Client: The target is the A subunit of a type IIA topoisomerase (the family of DNA gyrase and topoisomerase IV) from Euryarchaeota, possibly only one domain of it, and the binder is a nanobody.
Target sequence: MGSYFRGDVLLAPLCIAPGRGQKTRPVVVLATRGRSDLVVSPVSGSPPFEGPVVPLSLTDFSEGGLALSGDSYLLTTRICTIRAADVVGKKGRLSEEAIRELLP
Starting nanobody, the first parent sequence: QVQLQESGGGLVQPGGSLRLSCAASGSISGFNVMGWYRQAPGKQREQVATIMRRGRTHYADSVKGRFTISRDNAKNTVYLQMNSLKPEDTAVYYCNALVILGDGGTVNSWGQGTQVTVSS

Backbone model:
């Protein structure tokens, strides 16, 4: 597992929708698998249409300059596994309170 | 699995109140998020309110100040107190419960819905 941990906020290429190519998106690390894989949830500025709506606010972050210009949301229906080697960069980290609230 | 059972819907006059309940049963508890969504005829389903395991809430702008979500974790039950009801609140209300598992998987469950009708 490179240098990434549960609760980290990263930039990574993801396929968000079927039939679309990859886009670099903010993601939250939910879990690590082995040495090289991360289970992540994408973050969006728009709430998911049909839910579940899992909001993030600026107070949910303990470090980093992830510039959320308004309300943000975890897209829990699009959780996926990515390789740590594909991470573009680390943008921040959730507070310990937010981690306990949102993650196992 | 998880089964969600809504109750408390009905017909009410404008300005009235209703309290919805949703009890979760089955092999899973400790939901990270529970919430209420609604769908009016011809419209897309929309968020009404969500509540996190430790009590943090999020409301749609259209219901702020009128609706209150709460949960009882010991009973795996979520509630929606709806006050000052308006005709535009008429919809089928759906309960939702989400758990995020230790491996990053999810269990995302929906109830079958309860009708709320607000009319004079």
Structures and binding outcomes alike are computed here; no measured affinity supports any of them.

Client: The first mutant has a single replacement in CDR3, G to S at position 104. How does it fare?

Consultant: The calculation puts it level with the parent sequence, which stays as it is. G104 lies near L30, A31, V39 and I79 of the target without a firm contact, and S104 has no steady contact at all. Elsewhere in CDR3, I100 now packs against the target's T76, and D103 forms a salt bridge with its R33. The contacts don't explain why these gains bring no predicted benefit.

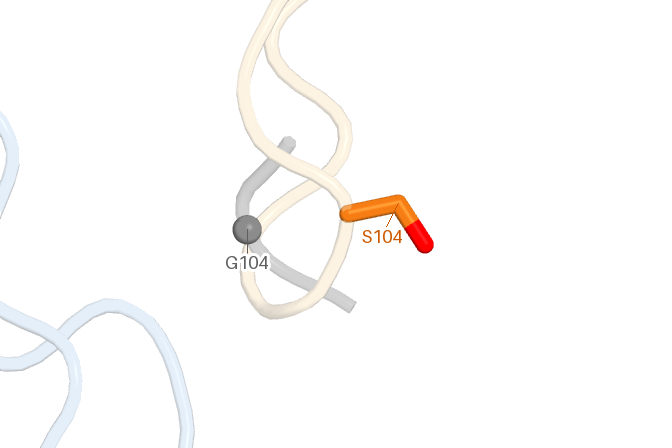
Close-up of G104S, with the old side chain gray and the new one orange, the old binder laid onto the new pose, and no target residue close enough to be drawn in blue. Dashes in these pictures mark polar contacts in a single prediction; the text follows the consensus of the predictions, so the two can differ.

Client: Next come two replacements together: R to S at position 54 in CDR2, and T to A at position 106 in CDR3. Better or worse?

Consultant: The mutant is predicted to bind better, so both replacements carry forward. In the old parent, R54 packs against the target's E101 and makes a backbone hydrogen bond to it, but its positive charge also sits close to the target's R100. S54 hydrogen-bonds to E101 through its side chain. Losing the repulsion from R100 probably helps. A106 stays near T76 and I79, much as T106 did, and with both changes made at once the credit can't be divided.

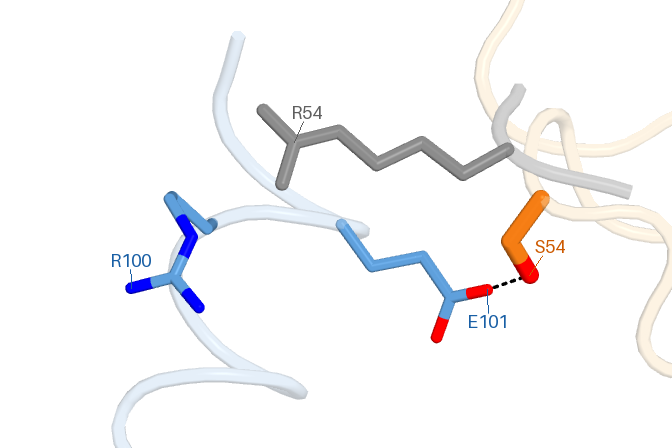
Close-up of R54S with target residues R100 and E101.

Client: On that new parent sequence, what does M to R at position 52, in CDR2, do?

Consultant: It is computed to be favorable, and R52 joins the parent sequence. M52 packs against P55, E101 and L102 of the target. R52 still packs against E101 and L102, and adds salt bridges to D60 and E101 and a hydrogen bond to the backbone of P55. Its neighbor R56 gives up a salt bridge with E101 but gains hydrogen bonds to S57 and T59. The likely reason for the gain is charge: a positive side chain now sits between two acidic target residues. This replacement is made alone, so the predicted improvement belongs to it.

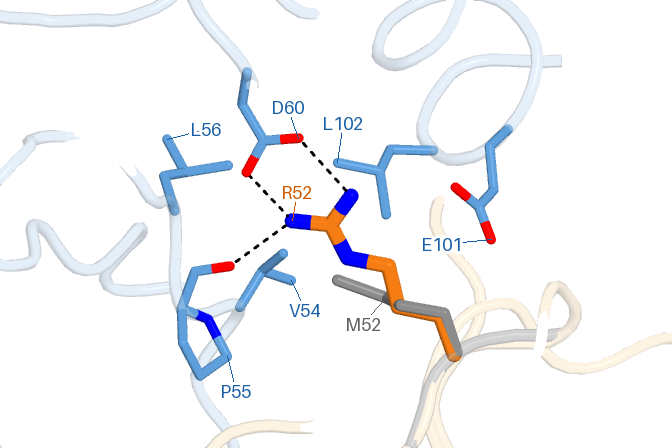
Close-up of M52R with target residues V54, P55, L56, D60, E101 and L102.

Client: Another arginine, this time in CDR3: G to R at position 102. Does it help as well?

Consultant: No real change is predicted, and the parent sequence stands. G102 only comes near the target's A31 and P104. R102 reaches further and hydrogen-bonds to the backbone of P104, but it also ends up close to the target's R6, which carries the same charge. The new bond and the new repulsion may roughly cancel.

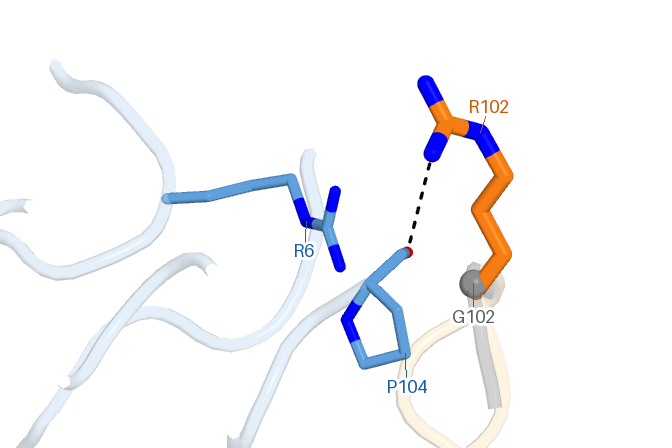
Close-up of G102R with target residues R6 and P104.

Client: Two CDR2 positions change in the next mutant: R to Y at position 52 and R to A at position 56. What happens?

Consultant: The mutant scores far below the parent sequence, and neither replacement is kept. Y52 packs against the target's V54 and L102 and keeps a hydrogen bond to the backbone of P55, but it has no charge to pair with D60 or E101. A56 merely sits near E101 and L102, where R56 held S57, T59 and D60. The whole pose shifts too. Losing two positive charges beside acidic residues is a plausible cause, though the pair can't show which loss matters more.

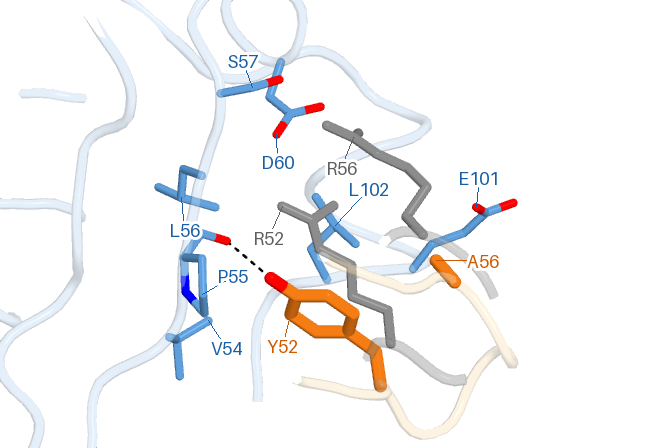
Close-up of R52Y and R56A with target residues V54, P55, L56, S57, D60, E101 and L102.

Client: Now N to T at position 32 in CDR1, together with G to S at position 105 in CDR3. Is this pair favored?

Consultant: Yes, it is favored by the calculation, and both replacements enter the parent sequence. N32 packs against the target's L102 and hydrogen-bonds to the backbone of E101; T32 keeps only the packing. R53 takes over at E101, with one hydrogen bond from its own backbone and another from its side chain to the backbone of E101. S54 also packs against E101. On the other side of the ledger, V33 loses V54 and Q47 loses V53. Position 105 has no steady contact before or after, so the contacts don't show what the serine contributes, if anything.

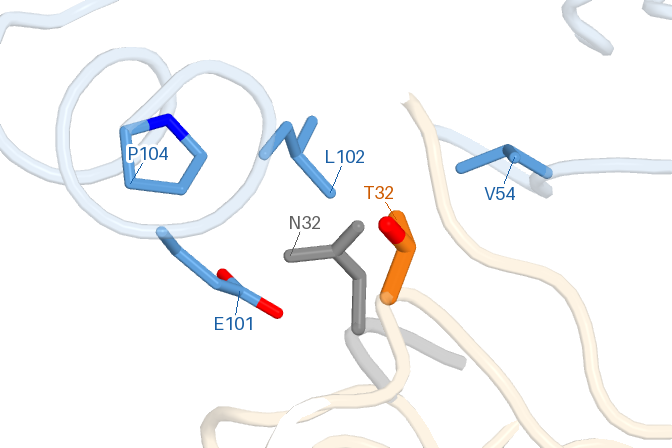
Close-up of N32T with target residues V54, E101, L102 and P104.

Client: Staying in CDR3, D to E at position 103 comes with A to G at position 106. How does that mutant compare?

Consultant: It is predicted to bind worse, and the parent sequence is unchanged. D103 lies near A31, R33 and V39 of the target, and E103 makes a backbone hydrogen bond to R33. G106 loses the loose proximity to T76 and I79 that A106 had. Packing also disappears elsewhere: Q44 leaves F49, L98 leaves P52 and I100 leaves L103. The lost nonpolar packing may outweigh the new bond, but the two replacements can't be separated.

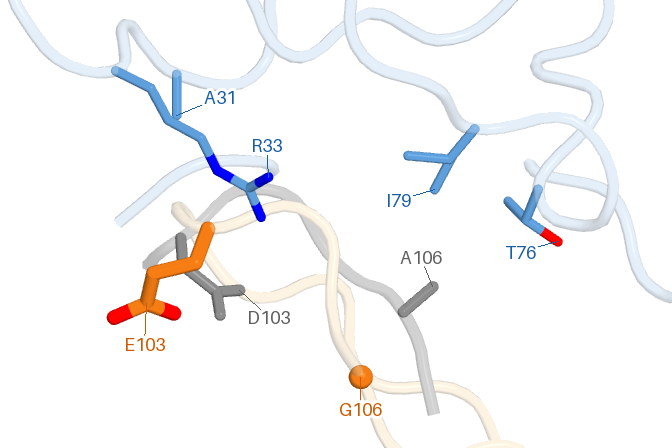
Close-up of D103E and A106G with target residues A31, R33, T76 and I79.

Client: What about H to F at position 58 in CDR2, paired with S to V at position 105?

Consultant: The calculation sees no meaningful difference, so the parent sequence remains. H58 packs against P55, D71 and Y73 of the target and hydrogen-bonds to D71 and Y73. F58 can't make those bonds, but it packs against P55, L56, S57 and D71. Broader packing may make up for the lost polarity. V105, like S105, has no steady contact.

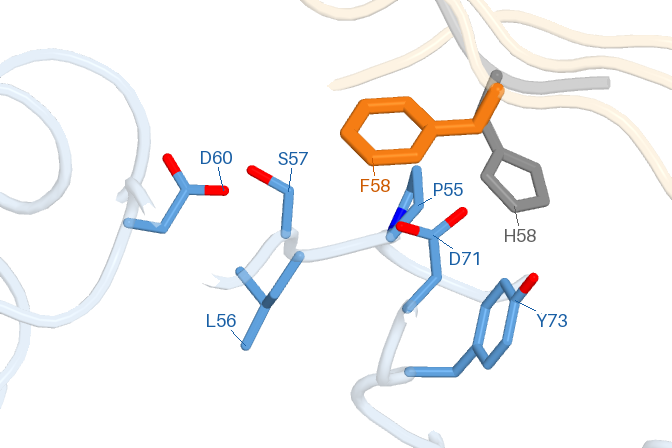
Close-up of H58F with target residues P55, L56, S57, D60, D71 and Y73.

Client: A larger ring in CDR3 next: L to F at position 98. Does the extra size pay?

Consultant: This replacement is predicted to impair binding, and L98 stays. L98 packs against the target's P52 and T76, while F98 touches those two plus V53 and V54. Meanwhile R53 loses its backbone hydrogen bond to E101, and H58 loses its bond to Y73. The bulkier ring may gain its local packing at the expense of polar contacts in CDR2.

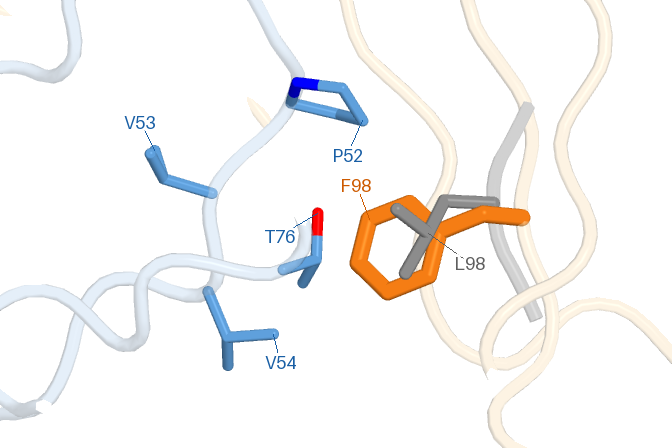
Close-up of L98F with target residues P52, V53, V54 and T76.

Client: Then V to P at position 33 in CDR1, with T to Q at position 50 in CDR2?

Consultant: The pair is disfavored by the calculation and is not kept. P33 packs against the target's V54, which V33 only approached. Q50 keeps T50's packing against P55 and adds a hydrogen bond to the backbone of V53. Yet T32 moves its packing from L102 to E101, S54 no longer packs against E101, and Q44 loses F49. Local gains come with losses around them, and the contacts don't settle which replacement is to blame.

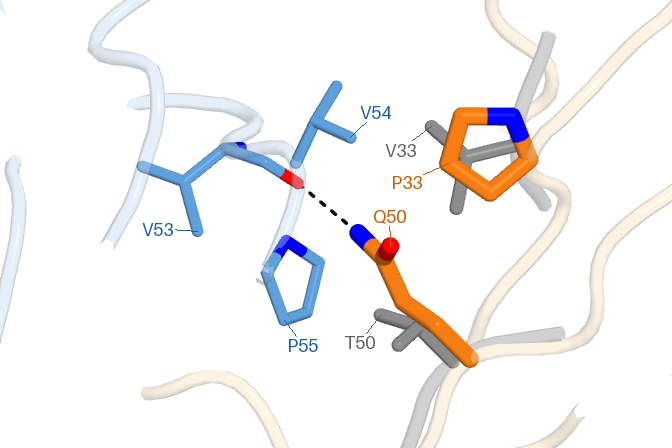
Close-up of V33P and T50Q with target residues V53, V54 and P55.

Client: Position 58 again, now H to N on its own. Any effect?

Consultant: Its score is about equal to that of the parent sequence, which doesn't change. N58 still packs against the target's P55 and hydrogen-bonds to D71, but gives up both contacts with Y73 and the packing against D71. Keeping one polar link and the proline contact may be enough here.

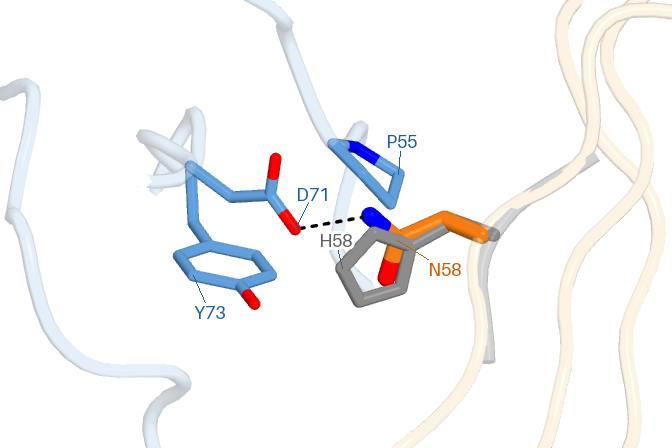
Close-up of H58N with target residues P55, D71 and Y73.

Client: And H to F at position 58 without the change at 105?

Consultant: Again there is no clear shift, and H58 remains in the parent sequence. The contacts match those of the earlier pair: F58 packs against P55, L56, S57 and D71 of the target, with no hydrogen bond to D71 or Y73. T32 also picks up V54, and R52 picks up P55. As before, wider packing probably offsets the lost polar bonds.

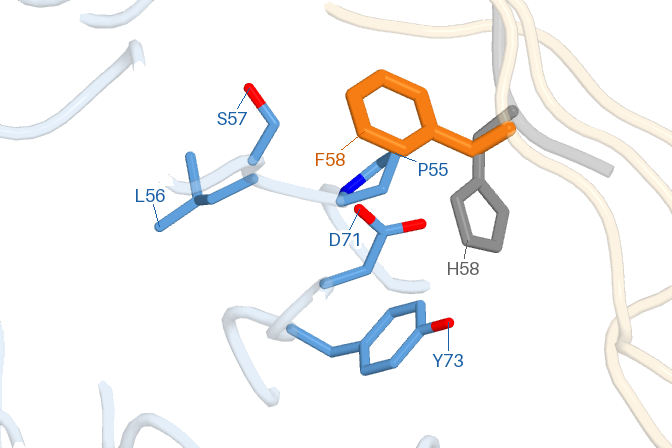
Close-up of H58F as a single replacement with target residues P55, L56, S57, D71 and Y73.

Client: Back to position 56 in CDR2, with R to D. What does reversing the charge do?

Consultant: It is computed to be unfavorable, so R56 stays. R56 forms a salt bridge with the target's D60 and hydrogen bonds to S57 and T59. D56 loses all three and brings a negative charge close to D60. Repulsion in place of attraction is the likely reason. Nearby, T50 loses its packing against P55, and H58 its hydrogen bond to D71.

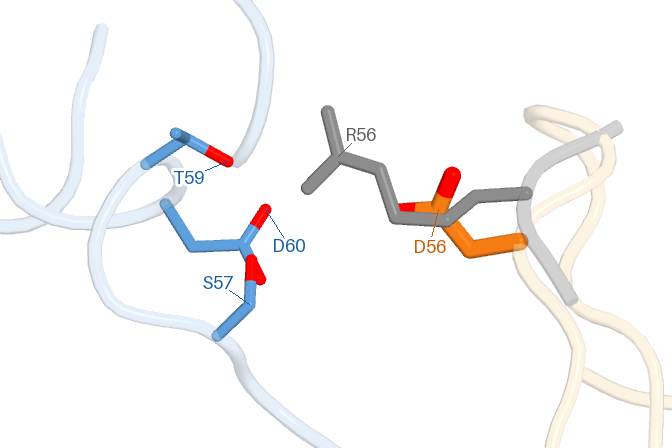
Close-up of R56D with target residues S57, T59 and D60.

Client: Does S54 need its hydroxyl? The next mutant has S to A at position 54.

Consultant: Apparently not much: the prediction is a tie, and the parent sequence keeps its serine. S54 meets the target's E101 in three ways: a backbone hydrogen bond, a side-chain hydrogen bond and packing. A54 loses only the side-chain bond. The small size shared by both residues may matter more than the hydroxyl.

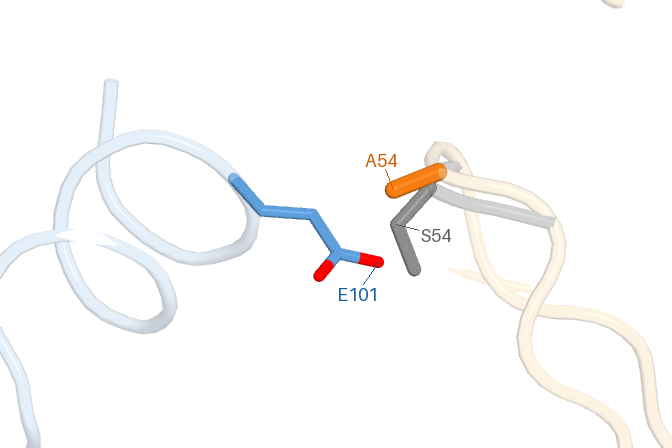
Close-up of S54A with target residue E101.

Client: In CDR3, I to L at position 100 comes with G to M at position 104. How do these nonpolar replacements do?

Consultant: The mutant scores below the parent sequence, and neither is adopted. I100 packs against the target's L103; L100 lies near T76, I79, L102 and L103 without settling firmly on any of them. M104 does pack against L30, and D103 gains a backbone hydrogen bond to R33. But T32 loses L102, and W110 loses G51. Greasy character alone evidently doesn't secure a good fit, though the pair hides which change does the harm.

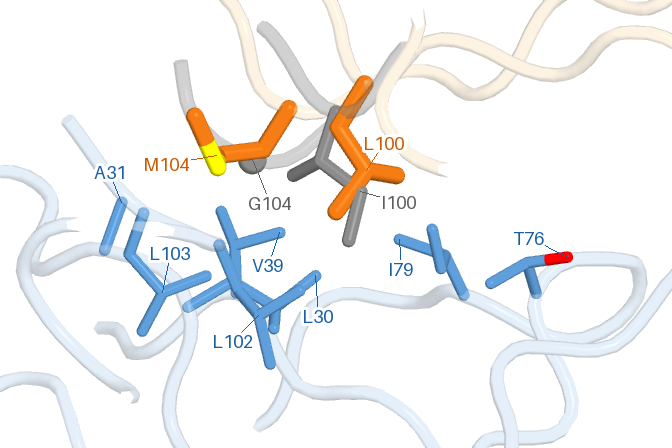
Close-up of I100L and G104M with target residues L30, A31, V39, T76, I79, L102 and L103.

Client: What of N to R at position 96, with D to E at position 103, both in CDR3?

Consultant: This pair is predicted to bind worse, and the parent sequence holds. R96 keeps N96's packing against the target's P52 and adds hydrogen bonds to T76 and to the backbone of V53. E103 makes a backbone hydrogen bond to R33. Against that, L98 loses P52 and W110 loses G51. On paper the gains look substantial, so the contacts don't fully explain the result.

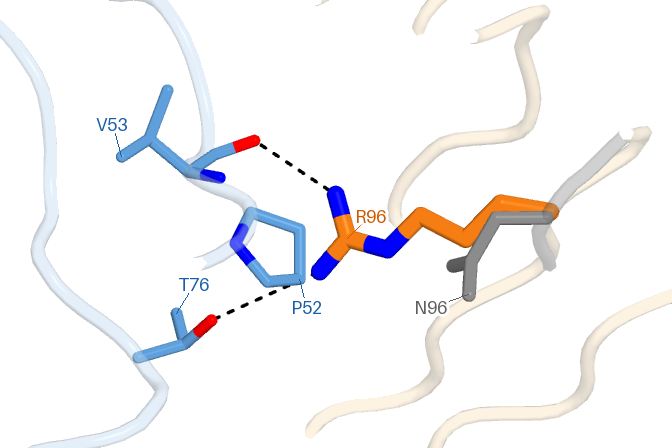
Close-up of N96R with target residues P52, V53 and T76.

Client: Two more CDR2 replacements together: T to I at position 50 and R to W at position 56?

Consultant: Binding is predicted to be impaired, and both original residues stay. I50 packs against the target's P55 just as T50 does. W56 packs against P55 and S57, but has no charge for D60 and loses the hydrogen bonds to S57 and T59. Y37 also loses its hydrogen bond to the backbone of V53. The missing positive charge at 56 is a likely contributor, though T50I can't be cleared.

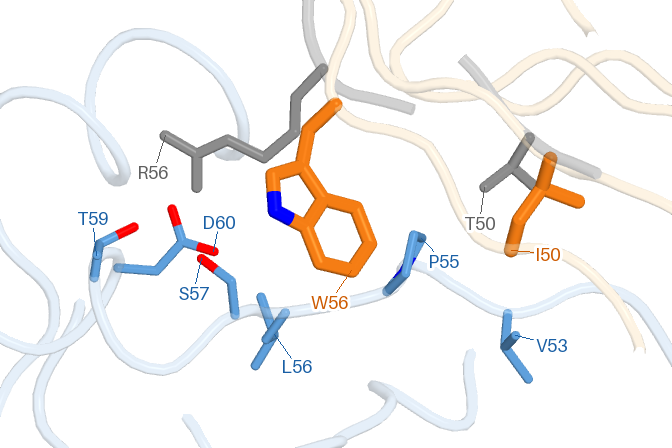
Close-up of T50I and R56W with target residues V53, P55, L56, S57, T59 and D60.

Client: Next, S to Y at position 54 in CDR2, with I to E at position 100 in CDR3?

Consultant: The calculation disfavors this mutant strongly, and the parent sequence is untouched. Y54 packs against the target's R100 and loses every contact S54 had with E101. E100 only lies near P104, giving up I100's packing against L103. The pose shifts, and R53 trades its two hydrogen bonds to E101 for bonds to the backbones of R100 and L103. A bulky side chain at 54 and a charged one at 100 both look ill-suited, but their shares can't be told apart.

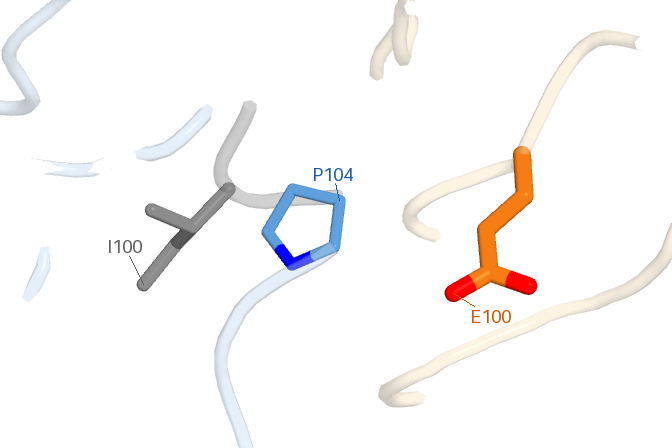
Close-up of I100E with target residue P104, the old binder laid onto the new pose.

Client: And R to E at position 56, a longer acid than D?

Consultant: It is predicted to bind worse than the parent sequence, and R56 is retained. E56 keeps a hydrogen bond to the target's S57, but loses T59 and places its negative charge near D60. Like-charge repulsion is again the probable cause, and the extra length over D doesn't remove it.

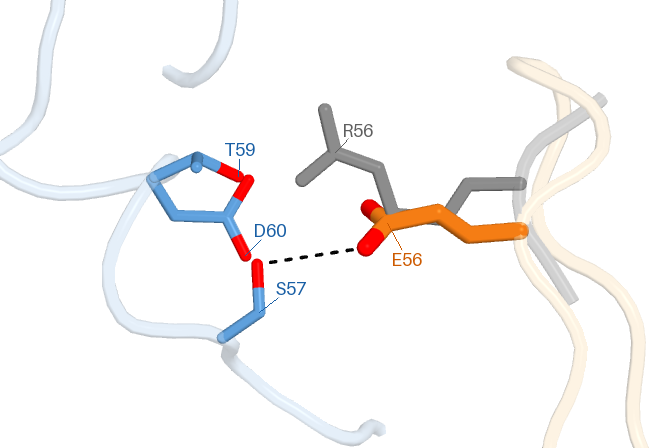
Close-up of R56E with target residues S57, T59 and D60.

Client: Which sequence is the overall best, then?

Consultant: It is the parent sequence that has stood since N32T and G105S joined it. It carries five replacements: N32T, M52R, R54S, G105S and T106A. It is predicted to bind far better than the starting nanobody.
Best design: QVQLQESGGGLVQPGGSLRLSCAASGSISGFTVMGWYRQAPGKQREQVATIRRSGRTHYADSVKGRFTISRDNAKNTVYLQMNSLKPEDTAVYYCNALVILGDGSAVNSWGQGTQVTVSS

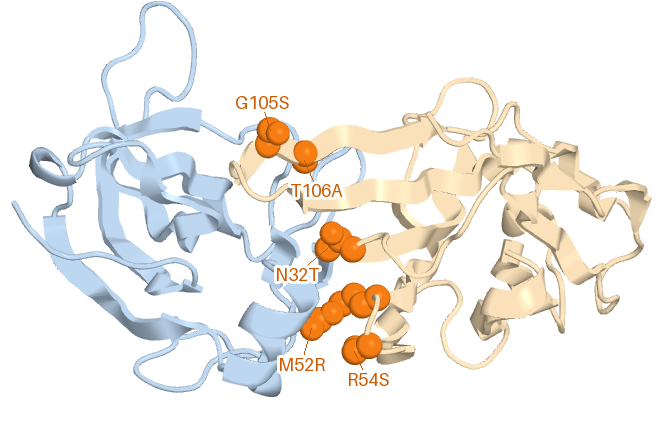
The whole complex, target pale blue and nanobody pale orange, with the side chains that differ from the start shown as orange spheres.

Client: So what does this target want from a binder?

Consultant: Above all, the predictions favor positive charge in CDR2, facing the target's acidic D60 and E101. R52 improves the score on its own, and at position 56 both acids tested alone score worse than R. A and W at 56 also go with worse scores, though always beside another change.

Position 54, next to E101 and R100, seems to suit a small residue: S and A score alike, while Y appears only in a strongly disfavored pair. Position 58 is tolerant, with H, F and N all level.

CDR3 calls for nonpolar side chains that fit. L98 packs against P52 and T76, and the larger F is unfavorable there. I100 packs against L103; L and E both appear in worse-scoring mutants, but never alone. D103 is best left as it is, since E scores worse in two different pairs. At the edges, T32 packs against L102, T50 against P55, and the framework residues Y37 and W110 sit against P52.

What the predictions advise against is negative charge near D60, bulk at 54 or 98, and counting new contacts as proof of improvement. Several mutants gain bonds and still score no better.